# Side-chain swaps in a minibinder against RsmG

The target is the 16S rRNA (guanine(527)-N(7))-methyltransferase RsmG from Rhodoligotrophos.

Target sequence: MTARPDFSHPEVVAEQFGVSRESMARLQRYVDVLIRWNRSINLIGASTAEHIWQRHIADSLQLRRFLDTEQSLVDLGSGAGFPGLALALAFPEGSPAFAHLIESNRKKAAFLANAIRMTDAPAGVIPKRIEEVDVTALVPQPAVAVARALAPLARLLQLAQGFLGAGLGAVFLKGQDVESELTEAAKSWRIDADVYPSLVDASGRILVIRQAVHRN

Starting binder sequence: MLTIEEKEKIAERILEEVKKAKDLEEIKKFALEYFELADPDHPEDKEEFLEFLEDYKDEEEFREDMEAQLETMLKYLRYRRRYYEKKRR

Co-folded model of the target and the binder:
Amino acid sequence: MTARPDFSHPEVVAEQFGVSRESMARLQRYVDVLIRWNRSINLIGASTAEHIWQRHIADSLQLRRFLDTEQSLVDLGSGAGFPGLALALAFPEGSPAFAHLIESNRKKAAFLANAIRMTDAPAGVIPKRIEEVDVTALVPQPAVAVARALAPLARLLQLAQGFLGAGLGAVFLKGQDVESELTEAAKSWRIDADVYPSLVDASGRILVIRQAVHRN
Amino acid sequence: MLTIEEKEKIAERILEEVKKAKDLEEIKKFALEYFELADPDHPEDKEEFLEFLEDYKDEEEFREDMEAQLETMLKYLRYRRRYYEKKRR
Repeated sequence: MTARPDFSHPEVVAEQFGVSRESMARLQRYVDVLIRWNRSINLIGASTAEHIWQRHIADSLQLRRFLDTEQSLVDLGSGAGFPGLALALAFPEGSPAFAHLIESNRKKAAFLANAIRMTDAPAGVIPKRIEEVDVTALVPQPAVAVARALAPLARLLQLAQGFLGAGLGAVFLKGQDVESELTEAAKSWRIDADVYPSLVDASGRILVIRQAVHRN
Repeated sequence: MLTIEEKEKIAERILEEVKKAKDLEEIKKFALEYFELADPDHPEDKEEFLEFLEDYKDEEEFREDMEAQLETMLKYLRYRRRYYEKKRR
């Protein structure tokens, strides 16, 4: 068993995930804004707030290995901006990619707008419910949906139906129960996907969906 | 139904009015105009939005947050307008 890198150190995060110095500076500003806002509203759990680089930033950035950083993404229920805003801040210089951050909670949407402003992130906030977003209205058009810890897989697939039906893939951060969730979802869905271990959290899993189609 | 260009102009006006607003009540008035522009299909969410606005006690904090929301919305509308203008060419 190989020891995990110590992602509490931003320089380890930068080296592991190939993040430029400029992007790391933007990520640090994002972390600073997040800490200030978390004092007033519950954006991240208190137990993880002391470990933001490991528990949130690295946890988000590990998805880059499954993503095309030249292609736009949509984040389903972005919350504090994980994973979508963190990913956007790490897009390579000159990339045309854009992150659409869907978040219906008004306090969280206000935080996201503030974080985007303070970091000049290539991202925007959509203050709507996920199932109500018209994928054809998203410009630039996303190629992939991302999400963290939003719902059990079957429910998440229902919420993502419009995106999956438009041909998007998906990359979801899940827990150790992902295999049983896949079995349950397979009752209503035909799923073409793979599961990968998290590089950050031993109990974490990454679900990479190439296609999911609802059974009639 | 408002076009992208019409929404952009309204958002620009609201942003300028928020910058000039003299007190919390004026900012709140323009925040409501922002809500109607951002989420016209869900008027039932207005009460939740009003509750969110009641959390603001500091005028400058409120102004800055509303500016950020409007600037982010304008960025998105401008991306959309430029995209469709290029498509028509």

All structures and binding outcomes here are computed predictions, not measurements.

## p.Phe35Val

The first candidate shrinks Phe35, which lies in the binder's second helix and rests against target Arg106. The p.Phe35Val variant is predicted to bind about as strongly as the starting design, which remains the current lead. Valine cannot be placed reliably, but the result suggests that the ring is dispensable.

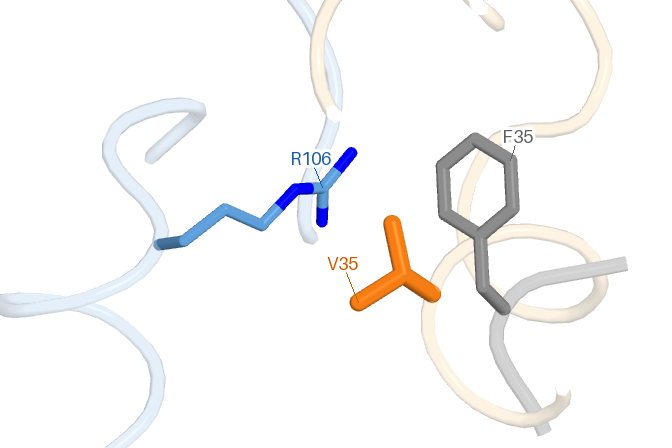
The p.Phe35Val swap near target Arg106, with the old side chain gray, the new one orange and target residues blue. These views use one predicted model apiece and draw its polar contacts as dashes; only those that persist from model to model count as bonds in the text.

## p.Tyr83Arg

Tyr83, in the binder's fourth helix, leans on target Val139. With p.Tyr83Arg, the binder is expected to bind less tightly, so tyrosine stays. The new pose is uncertain, although a charged side chain plausibly covers valine less well than an aromatic ring does.

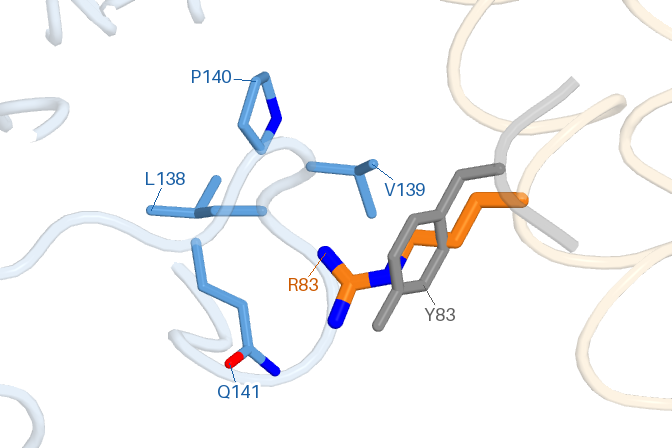
The p.Tyr83Arg variant laid onto the earlier pose, beside target Val139 and Pro140.

## p.Tyr76Thr

In the same helix, Tyr76 contacts target Phe98, His100 and Ile126 and hydrogen-bonds to His100. After p.Tyr76Thr, the complex is predicted to hold about as before, and the swap is not kept. No dependable pose emerges to explain why losing so large a side chain costs so little.

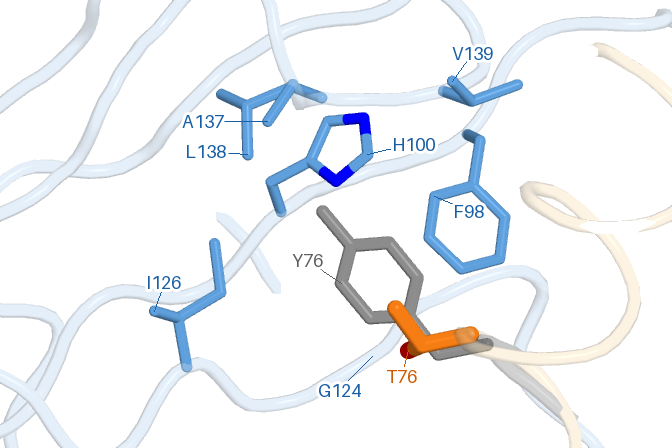
The p.Tyr76Thr swap near target Phe98, His100 and Ile126.

## p.Tyr76Phe and p.Tyr79Glu

This candidate removes the hydroxyl that links binder Tyr76 to target His100 and replaces Tyr79, which touches target Phe98, with an acid. Relative to the current lead, the pair makes the predicted interaction weaker and is dropped. The geometry is unresolved. A charge beside Phe98 may be unfavorable, but neither swap is tested alone.

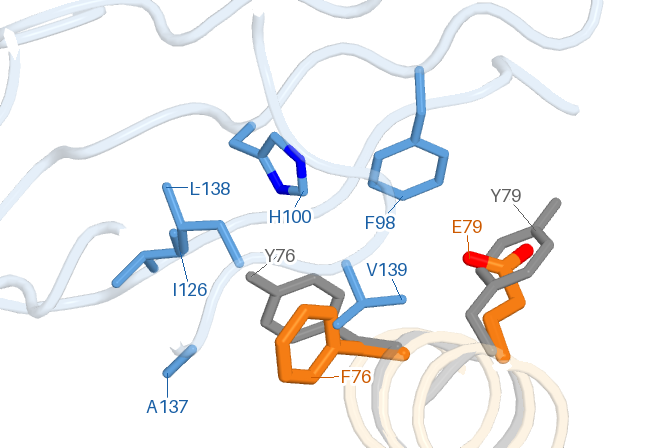
The p.Tyr76Phe and p.Tyr79Glu variant laid onto the earlier pose, near target Phe98, His100 and Ile126.

## p.Tyr79Arg

Binder Tyr79, the neighbor of target Phe98, now gives way to a positive residue. The p.Tyr79Arg variant looks like a worse binder in the model, and the current lead stands. Its pose is also uncertain, but the two results together suggest that this nonpolar patch disfavors either charge.

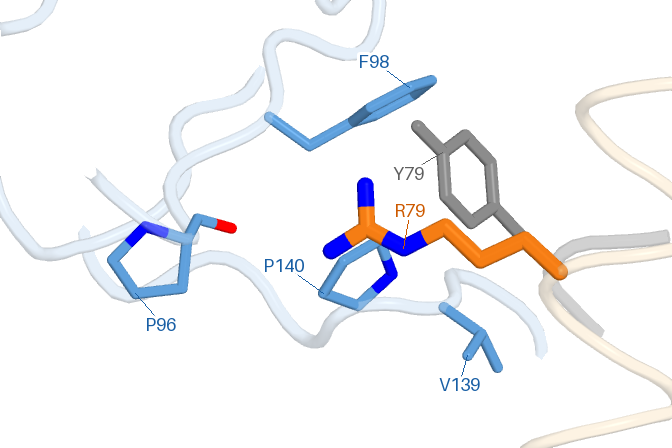
The p.Tyr79Arg variant laid onto the earlier pose, near target Phe98 and Pro140.

## p.Gln69Leu

Gln69, in the binder's fourth helix, lies against target Ala110 and Ala113. The p.Gln69Leu variant is predicted to bind far more strongly and becomes the current lead.

Leucine keeps the Ala110 contact, and likely suits that methyl group better than an amide that needs hydrogen-bond partners. Target Lys107 also gains a hydrogen bond from binder Tyr56 and salt bridges from Glu61 and Asp65. Some contacts fade, including binder Phe35 against target Arg106, suggesting that the interface settles differently.

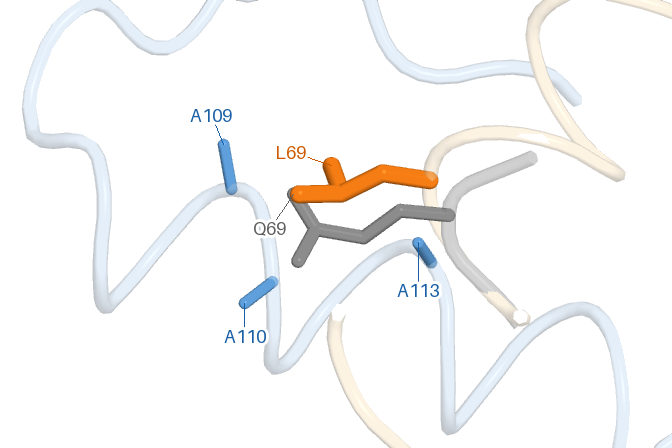
The p.Gln69Leu swap facing target Ala109, Ala110 and Ala113.

## p.Asp45His

Asp45, in the binder's third helix, forms a salt bridge with target Arg129 but also sits near negatively charged target Glu132. With p.Asp45His, the binder is expected to bind more tightly, and this candidate takes over as the current lead.

Histidine rests against both residues and hydrogen-bonds to Glu132. Turning a repulsion into a hydrogen bond seems to outweigh the lost salt bridge, even though binder Glu44 now approaches Glu132.

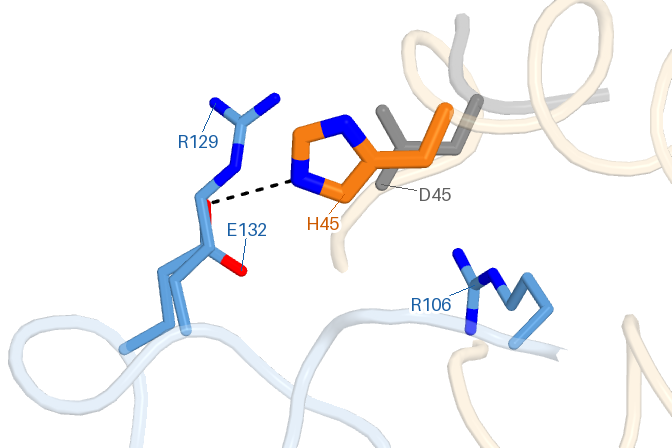
The p.Asp45His swap near target Arg129 and Glu132.

## p.Phe49Gln and p.Lys75Leu

Phe49, in the binder's third helix, presses against target Arg106. Lys75, in the fourth, pairs with target Asp120 and hydrogen-bonds to the backbone of Ala121. Owing to these swaps, the modelled complex weakens sharply, and both are discarded.

Gln49 only grazes Arg106, while Leu75 meets target Phe98 but cannot make lysine's polar bonds. New salt bridges to Arg106 from binder Asp39 and Glu48 do not compensate. Either swap, or both, could be responsible.

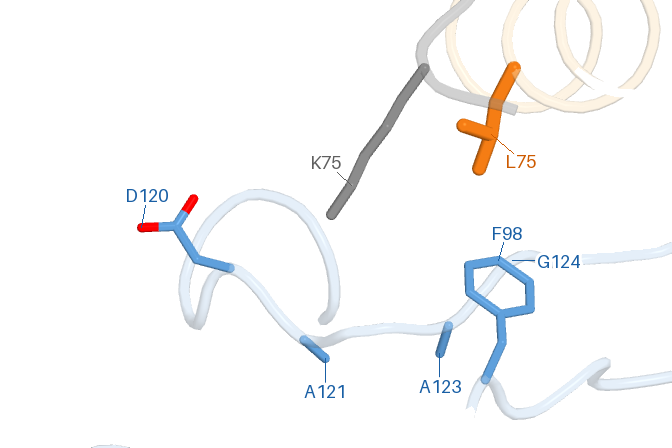
The p.Lys75Leu swap near target Phe98, Asp120 and Ala121.

## p.Met73Leu and p.Tyr79Leu

In the binder's fourth helix, Met73 makes no lasting target contact, and Tyr79 now lies against target Pro140. Relative to the current lead, the two leucines make the predicted interaction stronger, and both are carried forward.

Leu79 settles against target Phe98, consistent with a preference for nonpolar side chains there, although binder Lys75 loses its bridge to target Asp120. Leu73 stays clear of the target but could act within the binder, so the credit cannot be divided.

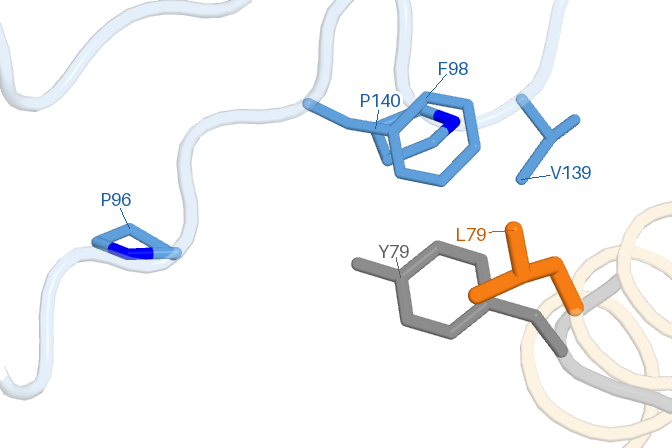
The p.Tyr79Leu swap near target Phe98 and Pro140.

## p.Phe35Trp and p.His42Lys

Binder Phe35 now just brushes target Arg106, while His42, in a binder loop, rests on target Glu132. This variant looks like a much worse binder in the prediction, so neither swap is kept.

Trp35 remains marginal to the interface, and Lys42 touches Glu132 without forming a salt bridge. These contacts do not explain the large drop.

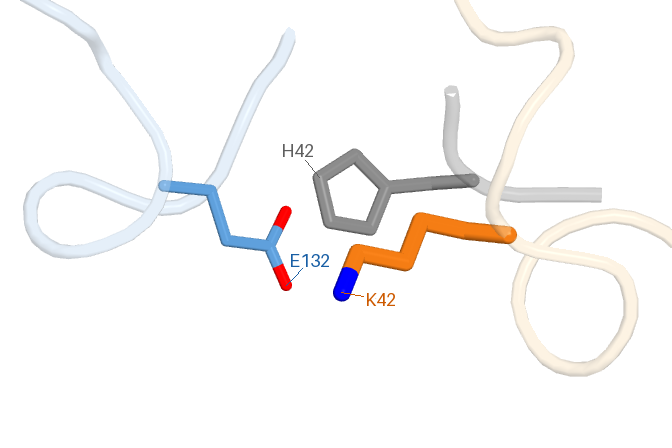
The p.His42Lys swap beside target Glu132.

## p.Thr72Asn

Thr72, in the binder's fourth helix, sits against Gly124 and Val125 in a target strand. The p.Thr72Asn variant is predicted to bind more strongly and becomes the current lead.

Asparagine stays against Val125 and hydrogen-bonds to its backbone. Its amide likely reaches a backbone group that threonine's shorter side chain leaves unpaired. Elsewhere, binder Tyr56 packs against target Lys107, and binder Glu64 replaces Asp65 against target Trp37.

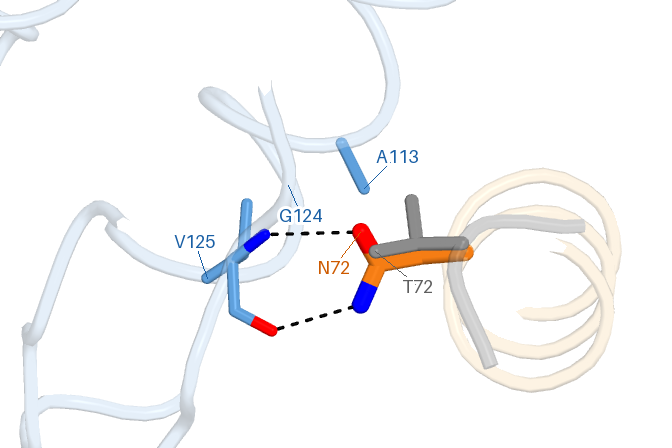
The p.Thr72Asn swap near target Gly124 and Val125.

## p.Glu71Gln

The preceding binder residue, Glu71, forms a salt bridge with target Arg117. With p.Glu71Gln, the binder is expected to bind about as tightly, leaving the current lead in place. Glutamine hardly reaches Arg117, and the bridge from binder Glu67 also disappears. These ion pairs may add little because water competes for the charges.

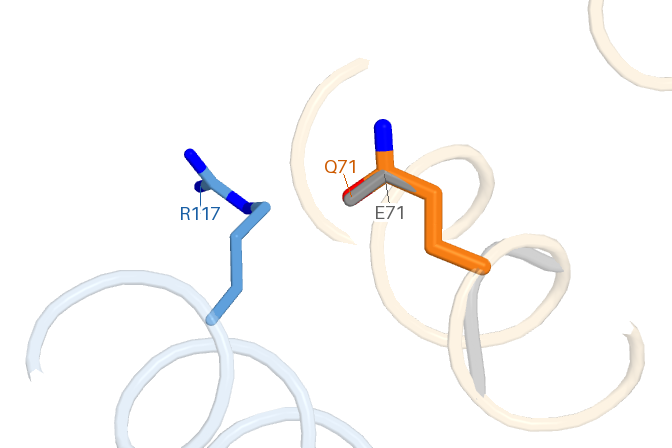
The p.Glu71Gln swap beside target Arg117.

## p.Phe52Tyr

Phe52, in the binder's third helix, lies against target Arg106 and Lys107. After p.Phe52Tyr, the modelled complex stays about as stable, and phenylalanine is retained. Tyrosine keeps the same packing, suggesting that the ring is what counts. The polar bonds from binder Tyr56, Glu61 and Asp65 to Lys107 vanish without evident cost.

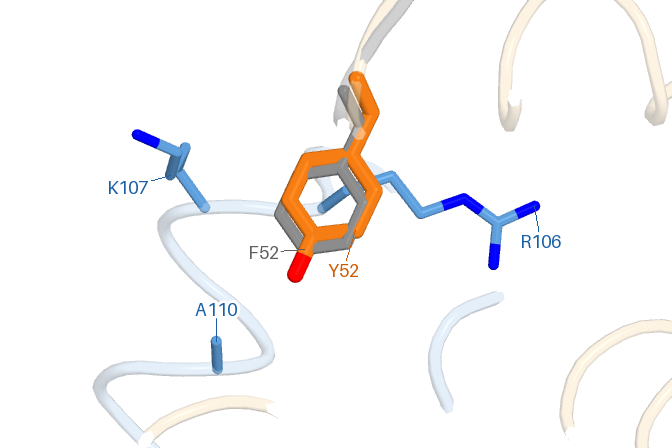
The p.Phe52Tyr swap near target Arg106, Lys107 and Ala110.

## p.Phe35Tyr

This candidate adds a hydroxyl to binder Phe35, which skims target Arg106. Relative to the current lead, p.Phe35Tyr makes the predicted interaction neither stronger nor weaker and is not adopted. Tyrosine is just as peripheral, which fits the earlier tolerance of valine.

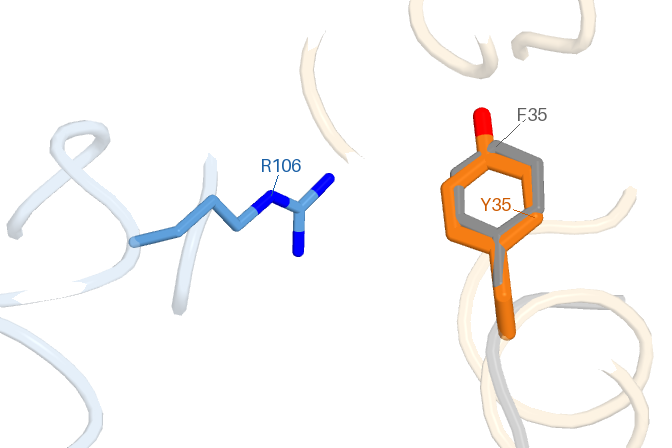
The p.Phe35Tyr swap near target Arg106.

## p.Glu64Arg

Glu64, in the binder's fourth helix, rests on target Trp37. In the model, the p.Glu64Arg variant looks like neither a better nor a worse binder, so glutamate stays. Arginine touches target Trp37 and Asn114, while binder Tyr56 and Glu61 release target Lys107. The sign of the charge seems to matter little here.

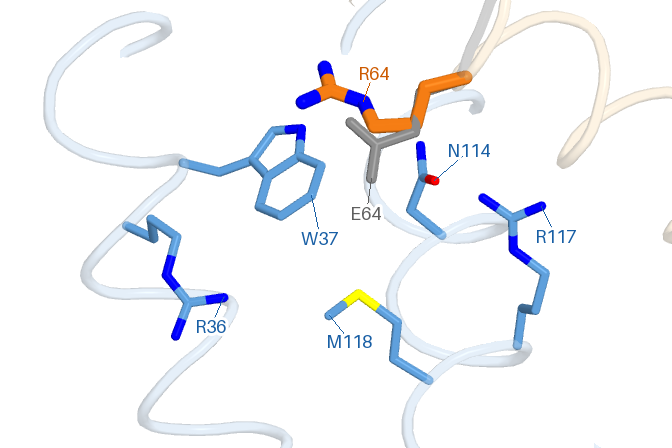
The p.Glu64Arg swap near target Trp37, Asn114 and Arg117.

## p.Glu64Ser

Here binder Glu64, lying against target Trp37, is shortened. The p.Glu64Ser variant is predicted to bind about as strongly, and the current lead is unchanged. Serine gives up Trp37 and hydrogen-bonds to target Arg117, so either the exchange is even or neither contact matters much.

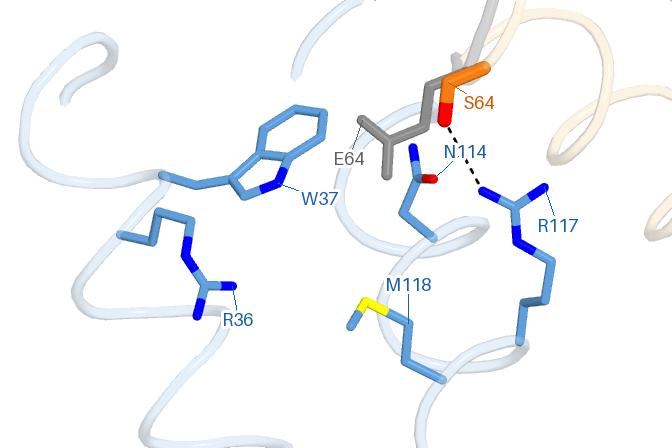
The p.Glu64Ser swap near target Trp37 and Arg117.

## p.Glu64Leu and p.Tyr76Phe

Binder Glu64 touches target Trp37, while Tyr76 contacts target Phe98, His100, Gly124 and Ile126 and hydrogen-bonds to His100. With both swaps, the binder is expected to bind about as tightly, and they are not kept.

Leu64 makes only glancing contact with target Asn114 and Arg117. Phe76 loses His100 but keeps the other packing and adds target Val125. Unless the swaps offset each other, the hydroxyl appears optional.

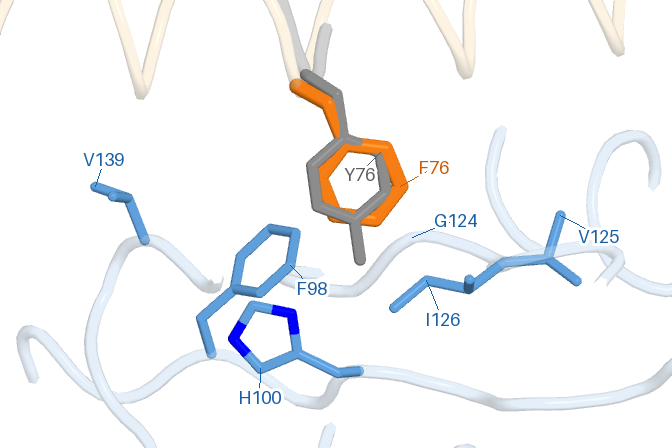
The p.Tyr76Phe swap near target Phe98, His100, Val125 and Ile126.

## What RsmG wants from a binder

The best design overall carries p.Asp45His, p.Gln69Leu, p.Thr72Asn, p.Met73Leu and p.Tyr79Leu. It has a confidently modelled interface and is predicted to bind far better than the starting design.

Final binder sequence: MLTIEEKEKIAERILEEVKKAKDLEEIKKFALEYFELADPDHPEHKEEFLEFLEDYKDEEEFREDMEALLENLLKYLRLRRRYYEKKRR

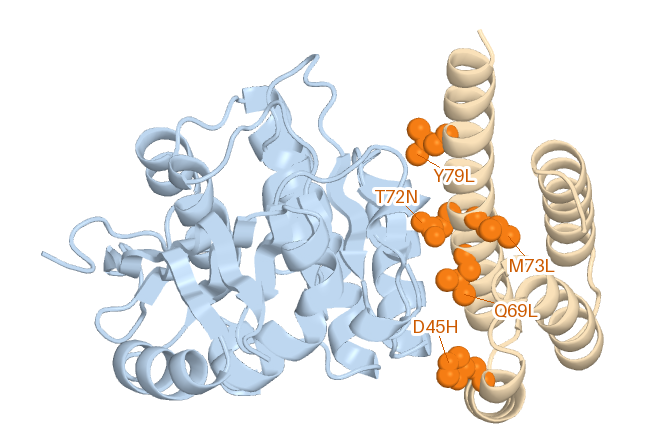
The final complex, with the target pale blue, the binder pale orange and side chains that differ from the start as orange spheres.

The binder's fourth helix carries most of the interface. There the predictions favor leucine at position 69 against target Ala110, and asparagine at 72 to bond with the backbone of target Val125. They also favor leucine at 79 against target Phe98, tested only alongside Leu73, and tyrosine at 83 over target Val139. In the third helix, they prefer histidine to aspartate at 45, beside target Glu132.

Binder Phe49 against target Arg106 and Lys75 against the target backbone are best kept, though they were only changed together. Positions 35, 52, 64, 71 and 76 tolerate some swaps without predicted gain, so a visible contact is not always an important one. The predictions argue against charge at 79, arginine at 83, and combining tryptophan at 35 with lysine at 42.